# Side-chain replacements in a nanobody against a nuclear transport factor 2 family protein

The target is a nuclear transport factor 2 family protein from the Terrabacteria group.

Target sequence: MGSRSEDVDAVTEVATEYFQAWFAGDGDRMRAVLHPALAKRTRAAPGTHSLALHEDPVETLVADTAGGEGTGFVPWQEVTVLDVVRDIATVKVHSEPFDEYLHLARFADGWLIVNALYLTAE

Starting nanobody (both chains are numbered sequentially): QVQLQESGGGLVQAGGSLRLSCVASGRTSDPRGMVWFRQAPGKERKFVAAIVNEQILYAESVKGRFTISRDNAKNTVHLQMNSLKPEDTAVYYCHSFGRRDYESYWGKGTQVTVSS

The predicted pose of the binder on its target:
Amino acid sequence: MGSRSEDVDAVTEVATEYFQAWFAGDGDRMRAVLHPALAKRTRAAPGTHSLALHEDPVETLVADTAGGEGTGFVPWQEVTVLDVVRDIATVKVHSEPFDEYLHLARFADGWLIVNALYLTAE
Amino acid sequence: QVQLQESGGGLVQAGGSLRLSCVASGRTSDPRGMVWFRQAPGKERKFVAAIVNEQILYAESVKGRFTISRDNAKNTVHLQMNSLKPEDTAVYYCHSFGRRDYESYWGKGTQVTVSS
């Protein structure tokens, strides 16, 4: 179990790599920071009465990344670790195209992203 | 409301230099980021260089040749382009985004043509 300062650094690195992989169009780097059972989602129809969610499972996100969907944006993000409690963490990431709230968990080989809830920038 | 106007494009021979400027006007916001993008014919718009807060970022293809700078007194961003290559030929767009989430503005673009 690392110190809180070490854990904050580790989750910051994972969240940074998550966005940098997207911007680079690097599907292998993207896969490396995600839990296989990732729950990534956003509202499908914001501004309406719909409760529908759009979901991005790992394979979709990795394929979209490798397809270059992120390569046209400023490769910049701002990471804020909101909390770390033993082996789980909550992180906020702001970038030009997205605002995301991430949940990370520590596993034997390091921290992985297990949930993401995001907004697209207008 | 912010309006962005690019200038400084033109025709130049390979190895030459150009300096682009982007002037922001209108009711002030304090933009978080000022960015240059370019779009070659038939291609997607691609990131070139940015100043976001105080961080400067470059696309790998222009690193070492292009320099972005900001003149806050005139709300102006410059892109000094040296050692130009034919593959730098594109319309160059100025883009800004603010500290408020919804403020995103684009200029109309300025053509840069680099002849071999």

All structures and binding outcomes here are computed predictions, not experimental measurements.

## Design 1: S104G

Binder S104, in CDR3, has no stable contact with the target. Following S104G, the binder is predicted to bind about as strongly as before. Glycine makes no lasting contact either, so the serine hydroxyl appears dispensable. The starting design remains the running best.

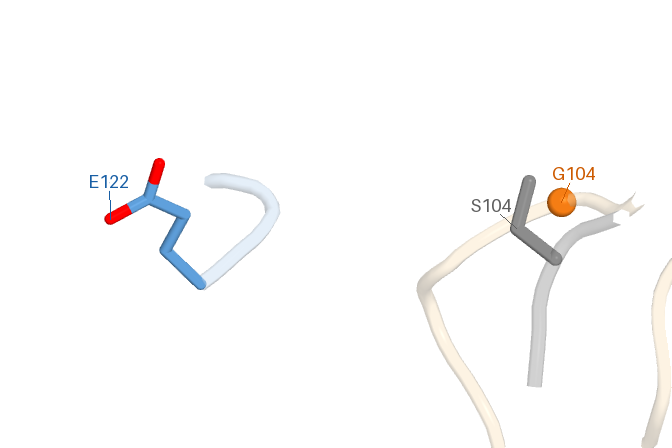
S104G near target E122, with the old side chain in gray, the new one in orange and target residues in blue. Only one of the repeated predictions is pictured each time, with dashes for its possible hydrogen bonds; the text follows the consensus of the predictions, so the two can differ.

## Design 2: A50V/Y102E

Binder A50, in CDR2, grazes target V74, while Y102, in CDR3, has no persistent contact. The pair is predicted to be unfavorable for binding, and is dropped. The complex cannot be modelled reliably. Valine may crowd target V74, or the added negative charge may suit this acidic target poorly.

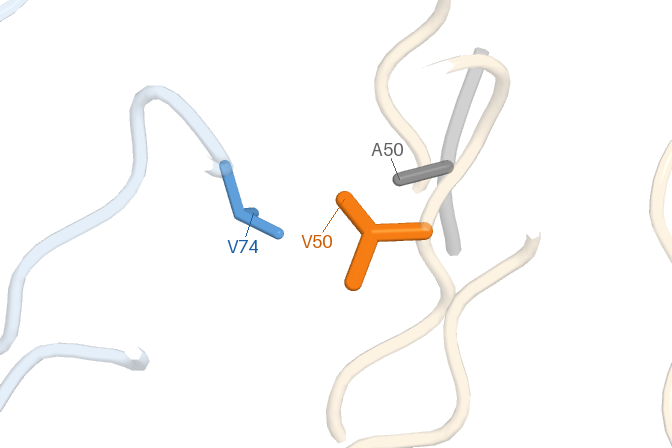
A50V beside target V74.

## Design 3: F97L/S104R

Binder F97, in CDR3, lies against target W76 and E96, whereas S104 is unengaged. If both replacements were made, binding would probably be compromised. No dependable binding mode emerges, and neither is kept. Leucine lacks a flat aromatic face to offer the target tryptophan, although the arginine could also contribute.

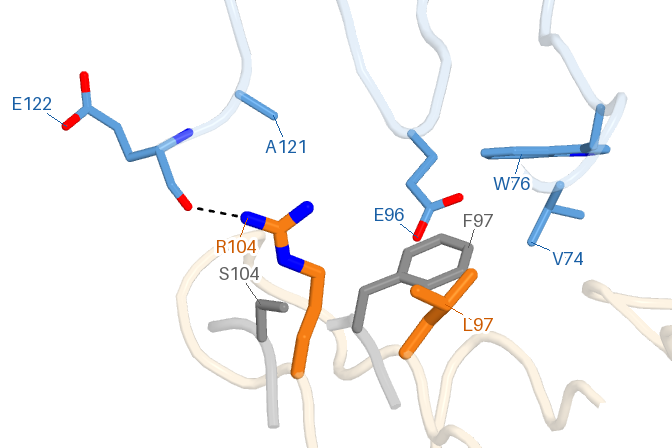
F97L/S104R with target V74, W76, E96, A121 and E122.

## Design 4: F97Y

This replacement adds only a hydroxyl to the binder ring that meets target W76 and E96. Its predicted effect on binding is negative, so F97 stays. The binder's placement becomes uncertain. Aromatic character alone is evidently insufficient, perhaps because the site lacks room or a hydrogen-bond partner for the hydroxyl.

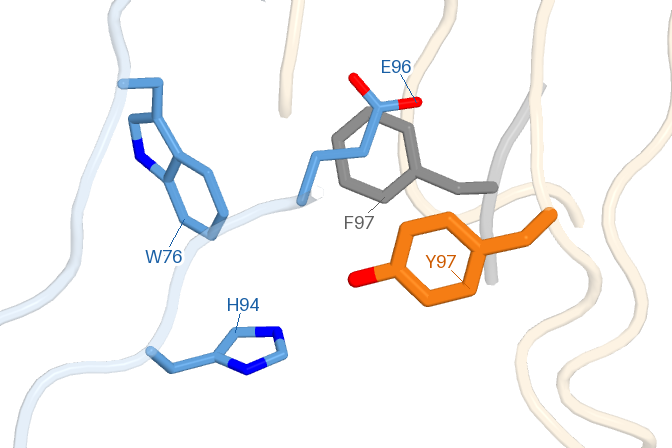
F97Y laid onto the earlier pose, with target W76, H94 and E96.

## Design 5: R32G/F97D

Binder R32, in CDR1, rests against target W76, forms a salt bridge with E78 and hydrogen-bonds to H94. Binder F97 contacts target W76 and E96. Following R32G/F97D, the binder is expected to bind more weakly, and the pair is discarded. The model gives no trustworthy arrangement. Both replacements take packing surface away from target W76, and aspartate would put a like charge near E96; either could matter.

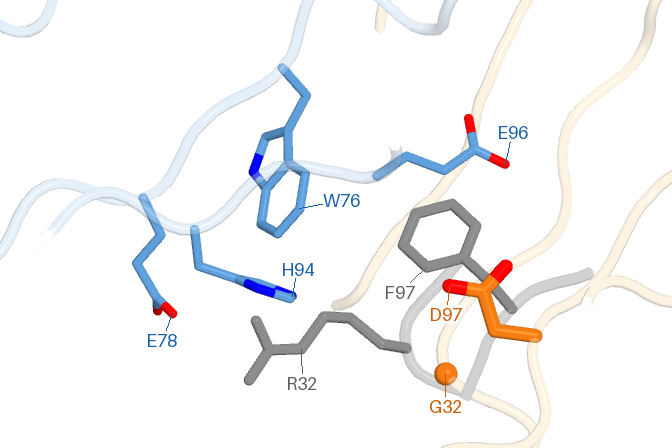
R32G/F97D laid onto the earlier pose, with target W76, E78, H94 and E96.

## Design 6: Y102G

Binder Y102 is a bulky CDR3 residue with no steady partner on the target. Y102G is computed to be favorable for binding, and this design becomes the running best. Glycine has no steady partner either, so the contacts do not explain the gain. Its backbone freedom may help the loop settle.

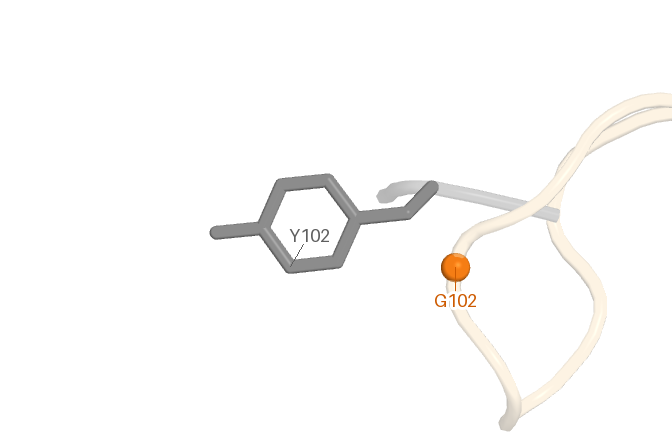
Y102G with the old binder laid onto the new pose and no target residue close enough to be drawn.

## Design 7: Q55I/F97K

Binder Q55, in CDR2, brushes target W76, and F97 sits against W76 and E96. With Q55I/F97K, binding would probably be severely compromised, so the running best stands. The docking is unresolved. Lysine could in principle pair with target E96, but a flexible, charged chain is likely a poor substitute for the ring. The role of Q55I is not isolated.

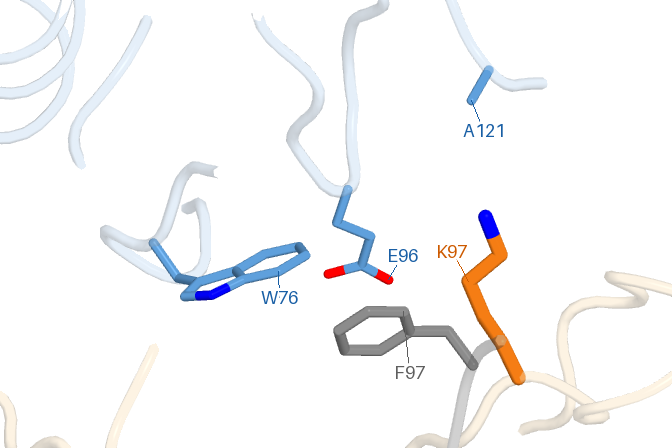
F97K laid onto the earlier pose, with target W76, E96 and A121.

## Design 8: L57M/F97T

Binder L57, in CDR2, covers target P75 and W76, while F97 meets W76 and E96. The predicted effect of L57M/F97T on binding is strongly negative, and neither is retained. No credible complex is obtained. Methionine preserves hydrophobic character, making the small, polar threonine the likelier cause, though the two are not separated.

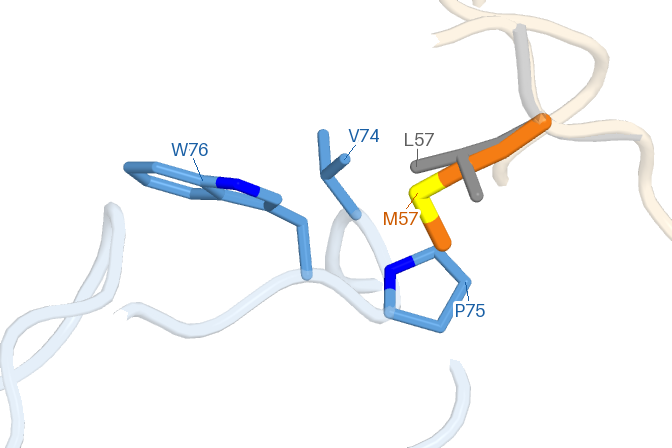
L57M laid onto the earlier pose, with target V74, P75 and W76.

## Design 9: V35T/N53F

Binder V35, in CDR1, contacts target V74, and N53, in CDR2, lightly touches W76 and E78. Following V35T/N53F, the binder is predicted to bind far more weakly, and the pair is set aside. Its position on the target is poorly defined. Threonine may introduce a hydroxyl into a nonpolar contact, or phenylalanine may be too large for position 53.

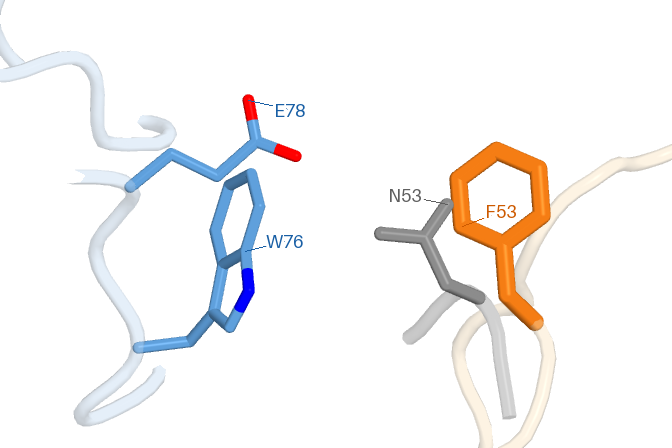
N53F laid onto the earlier pose, with target W76 and E78.

## Design 10: R32V/L57F

Binder R32 contacts target W76 and makes polar bonds to E78 and H94, while L57 lies over P75 and W76. The pair is predicted to be favorable for binding, and joins Y102G in the running best.

Binder V32 keeps the W76 contact but loses the salt bridge and hydrogen bond. Binder F57 spans target V74 as well as P75 and W76. In the framework, F37 now meets target E96, K46 meets G72, and F47 forms a backbone-to-backbone hydrogen bond with G72. Closer seating on this largely nonpolar loop plausibly outweighs the lost polar bonds, but neither replacement can be credited alone.

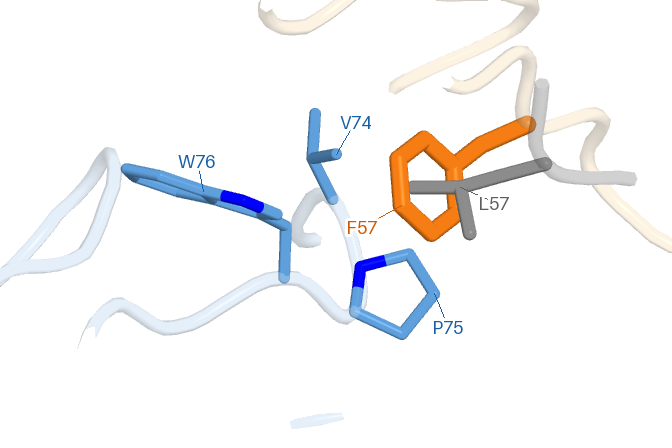
L57F with target V74, P75 and W76.

## Design 11: F57R/G98P

Binder F57 covers target V74, P75 and W76, and the backbone of G98, in CDR3, hydrogen-bonds to target H94. If F57R/G98P were introduced, binding would probably be badly impaired, so both residues stay. The modelled geometry is unreliable. Arginine would bring charge onto a hydrophobic patch, while proline restricts the backbone and removes its amide hydrogen.

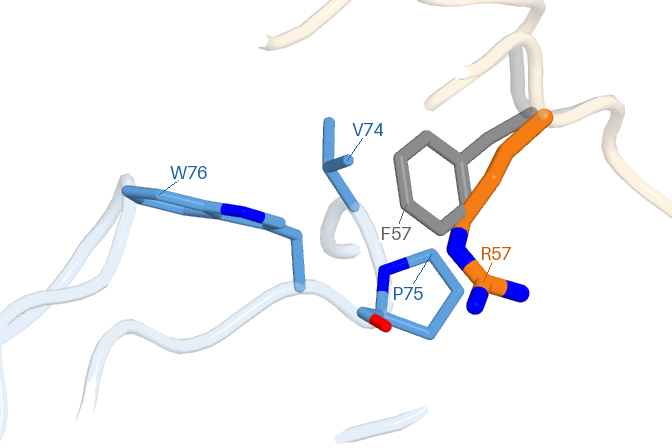
F57R laid onto the earlier pose, with target V74, P75 and W76.

## Design 12: F97Y

Binder F97 still contacts target W76 and E96, now in a background carrying R32V/L57F/Y102G. The computed effect of F97Y on binding is again negative, and it is not adopted. This time the complex is defined and tyrosine keeps the same partners, so the contacts do not explain the loss. A cost for burying the hydroxyl would fit both tyrosine designs.

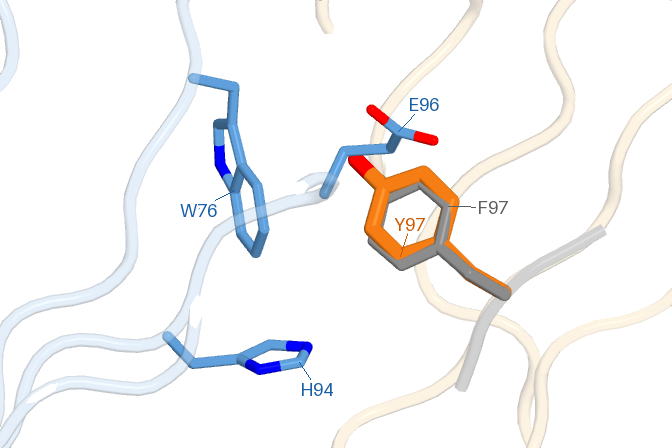
F97Y with target W76, H94 and E96.

## Design 13: D101N/S104H

Neither of these CDR3 residues has a stable target contact in the running best, although binder D101 lies near the like-charged target D99 in the starting design. Following D101N/S104H, the binder is predicted to bind more strongly, and this design becomes the running best.

Binder N101 hydrogen-bonds to target D99, and H104 rests against target A121. The amide presumably turns a potential repulsion into an attraction, while histidine reaches a surface that serine does not. Their individual contributions are unknown.

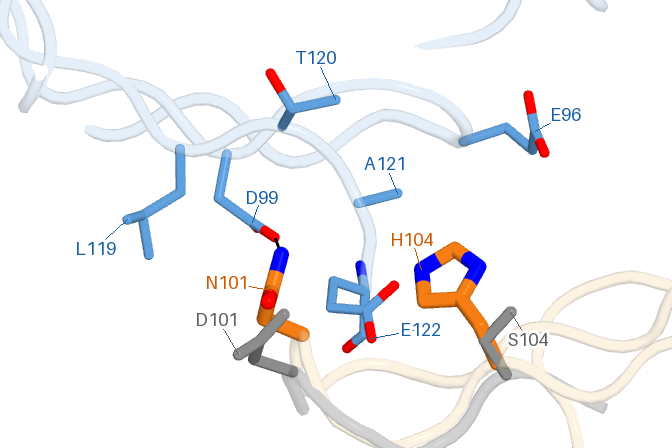
D101N/S104H with target E96, D99, L119, T120, A121 and E122.

## Design 14: F97R

Arginine replaces the binder phenylalanine adjoining target W76 and E96. F97R is predicted to be highly unfavorable for binding, and is rejected. No well-defined complex results. This single replacement suggests that a possible salt bridge with target E96 cannot make up for the loss of a nonpolar ring.

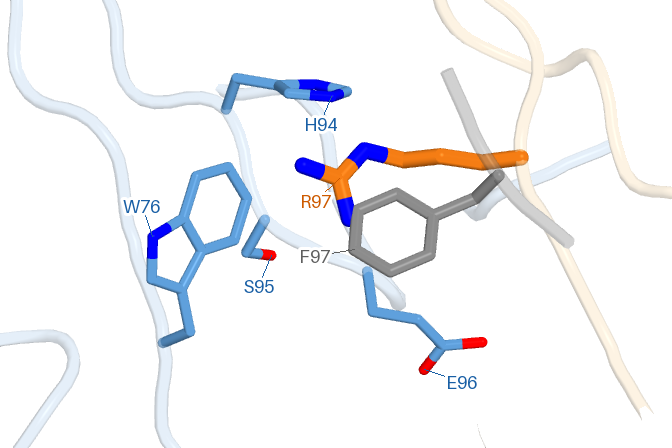
F97R laid onto the earlier pose, with target W76, H94, S95 and E96.

## Design 15: F97R/N101L

Binder F97 contacts target W76 and E96, and N101 hydrogen-bonds to target D99. With F97R/N101L, binding would probably be greatly weakened, so the running best is unchanged. The binding mode is again uncertain. Leucine's side chain cannot hydrogen-bond, but F97R alone already gives a large predicted loss, so little can be inferred about position 101.

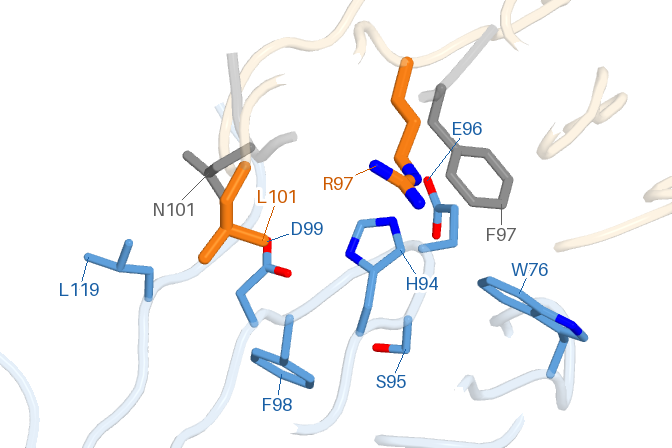
F97R/N101L laid onto the earlier pose, with target residues including W76, E96, D99 and L119.

## Design 16: N53K/G98V

Binder N53 skims target W76, and G98 makes a backbone hydrogen bond to target H94. The expected effect of N53K/G98V on binding is strongly negative, and both are dropped. The binder cannot be placed with confidence. A branched side chain at 98 may distort the backbone near target H94, though lysine at 53 could also be responsible.

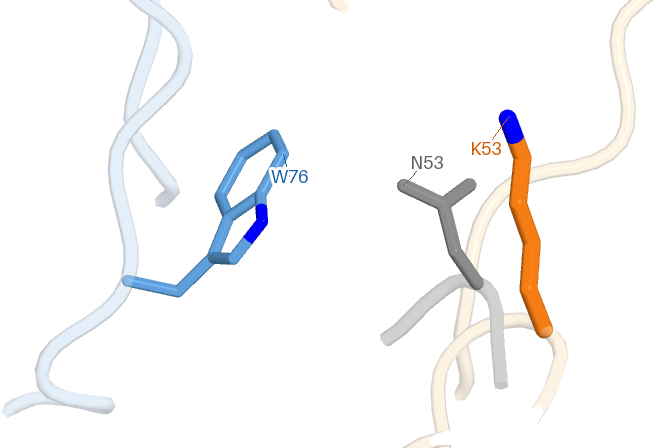
N53K laid onto the earlier pose, with target W76.

## Design 17: Q55Y/F57L

Binder Q55 has marginal contact with target W76, while F57 extends across V74, P75 and W76. Following Q55Y/F57L, the binder is predicted to bind more weakly, and the pair is not kept.

Binder Y55 finds no lasting partner, and L57 retains only target P75. Binder A50 also loses target V74, although H104 gains contact with target E96. The reduced coverage supports a role for the larger ring at 57, with the caveat that position 55 changes too.

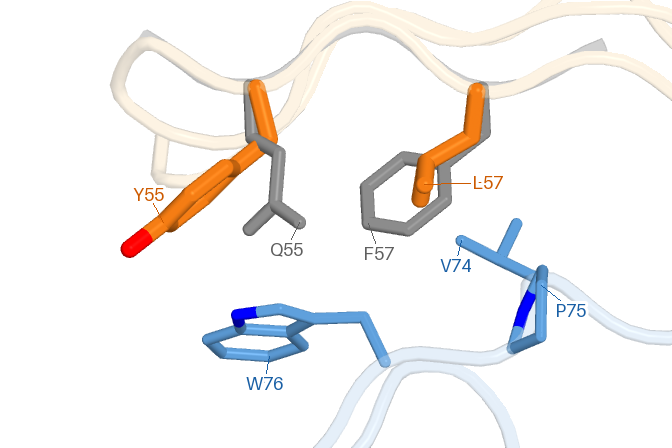
Q55Y/F57L with target V74, P75 and W76.

## Design 18: F97Y/G98T

Binder F97 lies against target W76 and E96, next to the backbone hydrogen bond from G98 to target H94. The pair is computed to be highly unfavorable for binding, and is discarded. No reliable structure of the complex emerges. The loss exceeds that of F97Y alone in earlier backgrounds, which suggests that threonine at 98 adds a penalty.

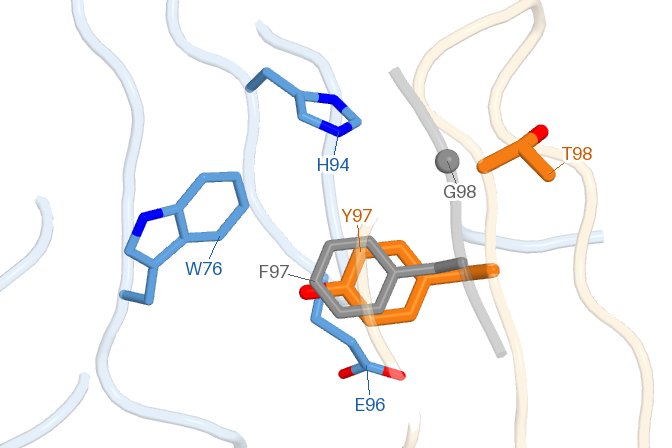
F97Y/G98T laid onto the earlier pose, with target W76, H94 and E96.

## Final design

Design 13, carrying R32V/L57F/D101N/Y102G/S104H, is the best overall. It is predicted to bind far better than the starting nanobody, and its interface is modelled with confidence.

Final sequence: QVQLQESGGGLVQAGGSLRLSCVASGRTSDPVGMVWFRQAPGKERKFVAAIVNEQIFYAESVKGRFTISRDNAKNTVHLQMNSLKPEDTAVYYCHSFGRRNGEHYWGKGTQVTVSS

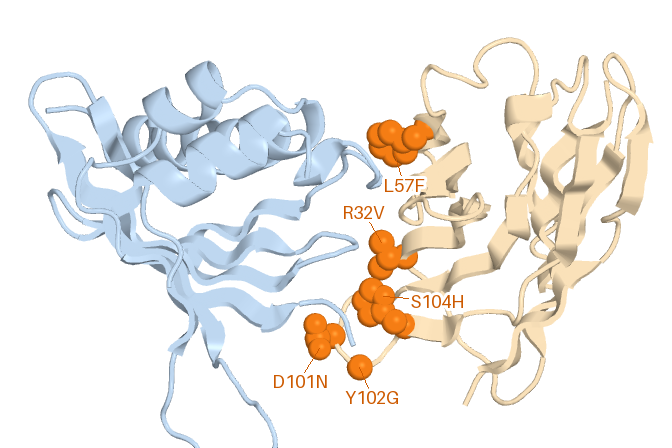
The whole final complex, with the target in pale blue, the binder in pale orange and side chains that differ from the start as orange spheres.

## What the target wants from a binder

The predictions favor broad, nonpolar coverage of the target loop from G72 to W76. Binder V32, V52, F57 and F97 surround target W76, while V35, A50, F47 and F57 meet V74. Binder F47 also contacts target F73 and P75 and bonds to the backbone of G72. Phenylalanine at 97 has the clearest support: tyrosine and arginine each lower predicted binding on their own, and every paired design replacing it also fares worse. Valine at 32 and phenylalanine at 57 are favored together.

Around this core, the predictions favor polar partners for the target's acidic residues. Binder H95 hydrogen-bonds to target E96, binder R99 forms a salt bridge with target E78, and a neutral amide at binder 101 bonds to target D99. That amide is supported jointly with histidine at 104, which reaches target A121. Glycine is favored at binder 102 and appears worth keeping at 98, where the backbone bonds to target H94.

The replacements to avoid are chiefly those that put charge or a hydroxyl at binder 97. With less certainty, because they occur only in pairs, the predictions also argue against proline or branched residues at 98, arginine at 57, threonine at 35 and larger side chains at 50 or 53.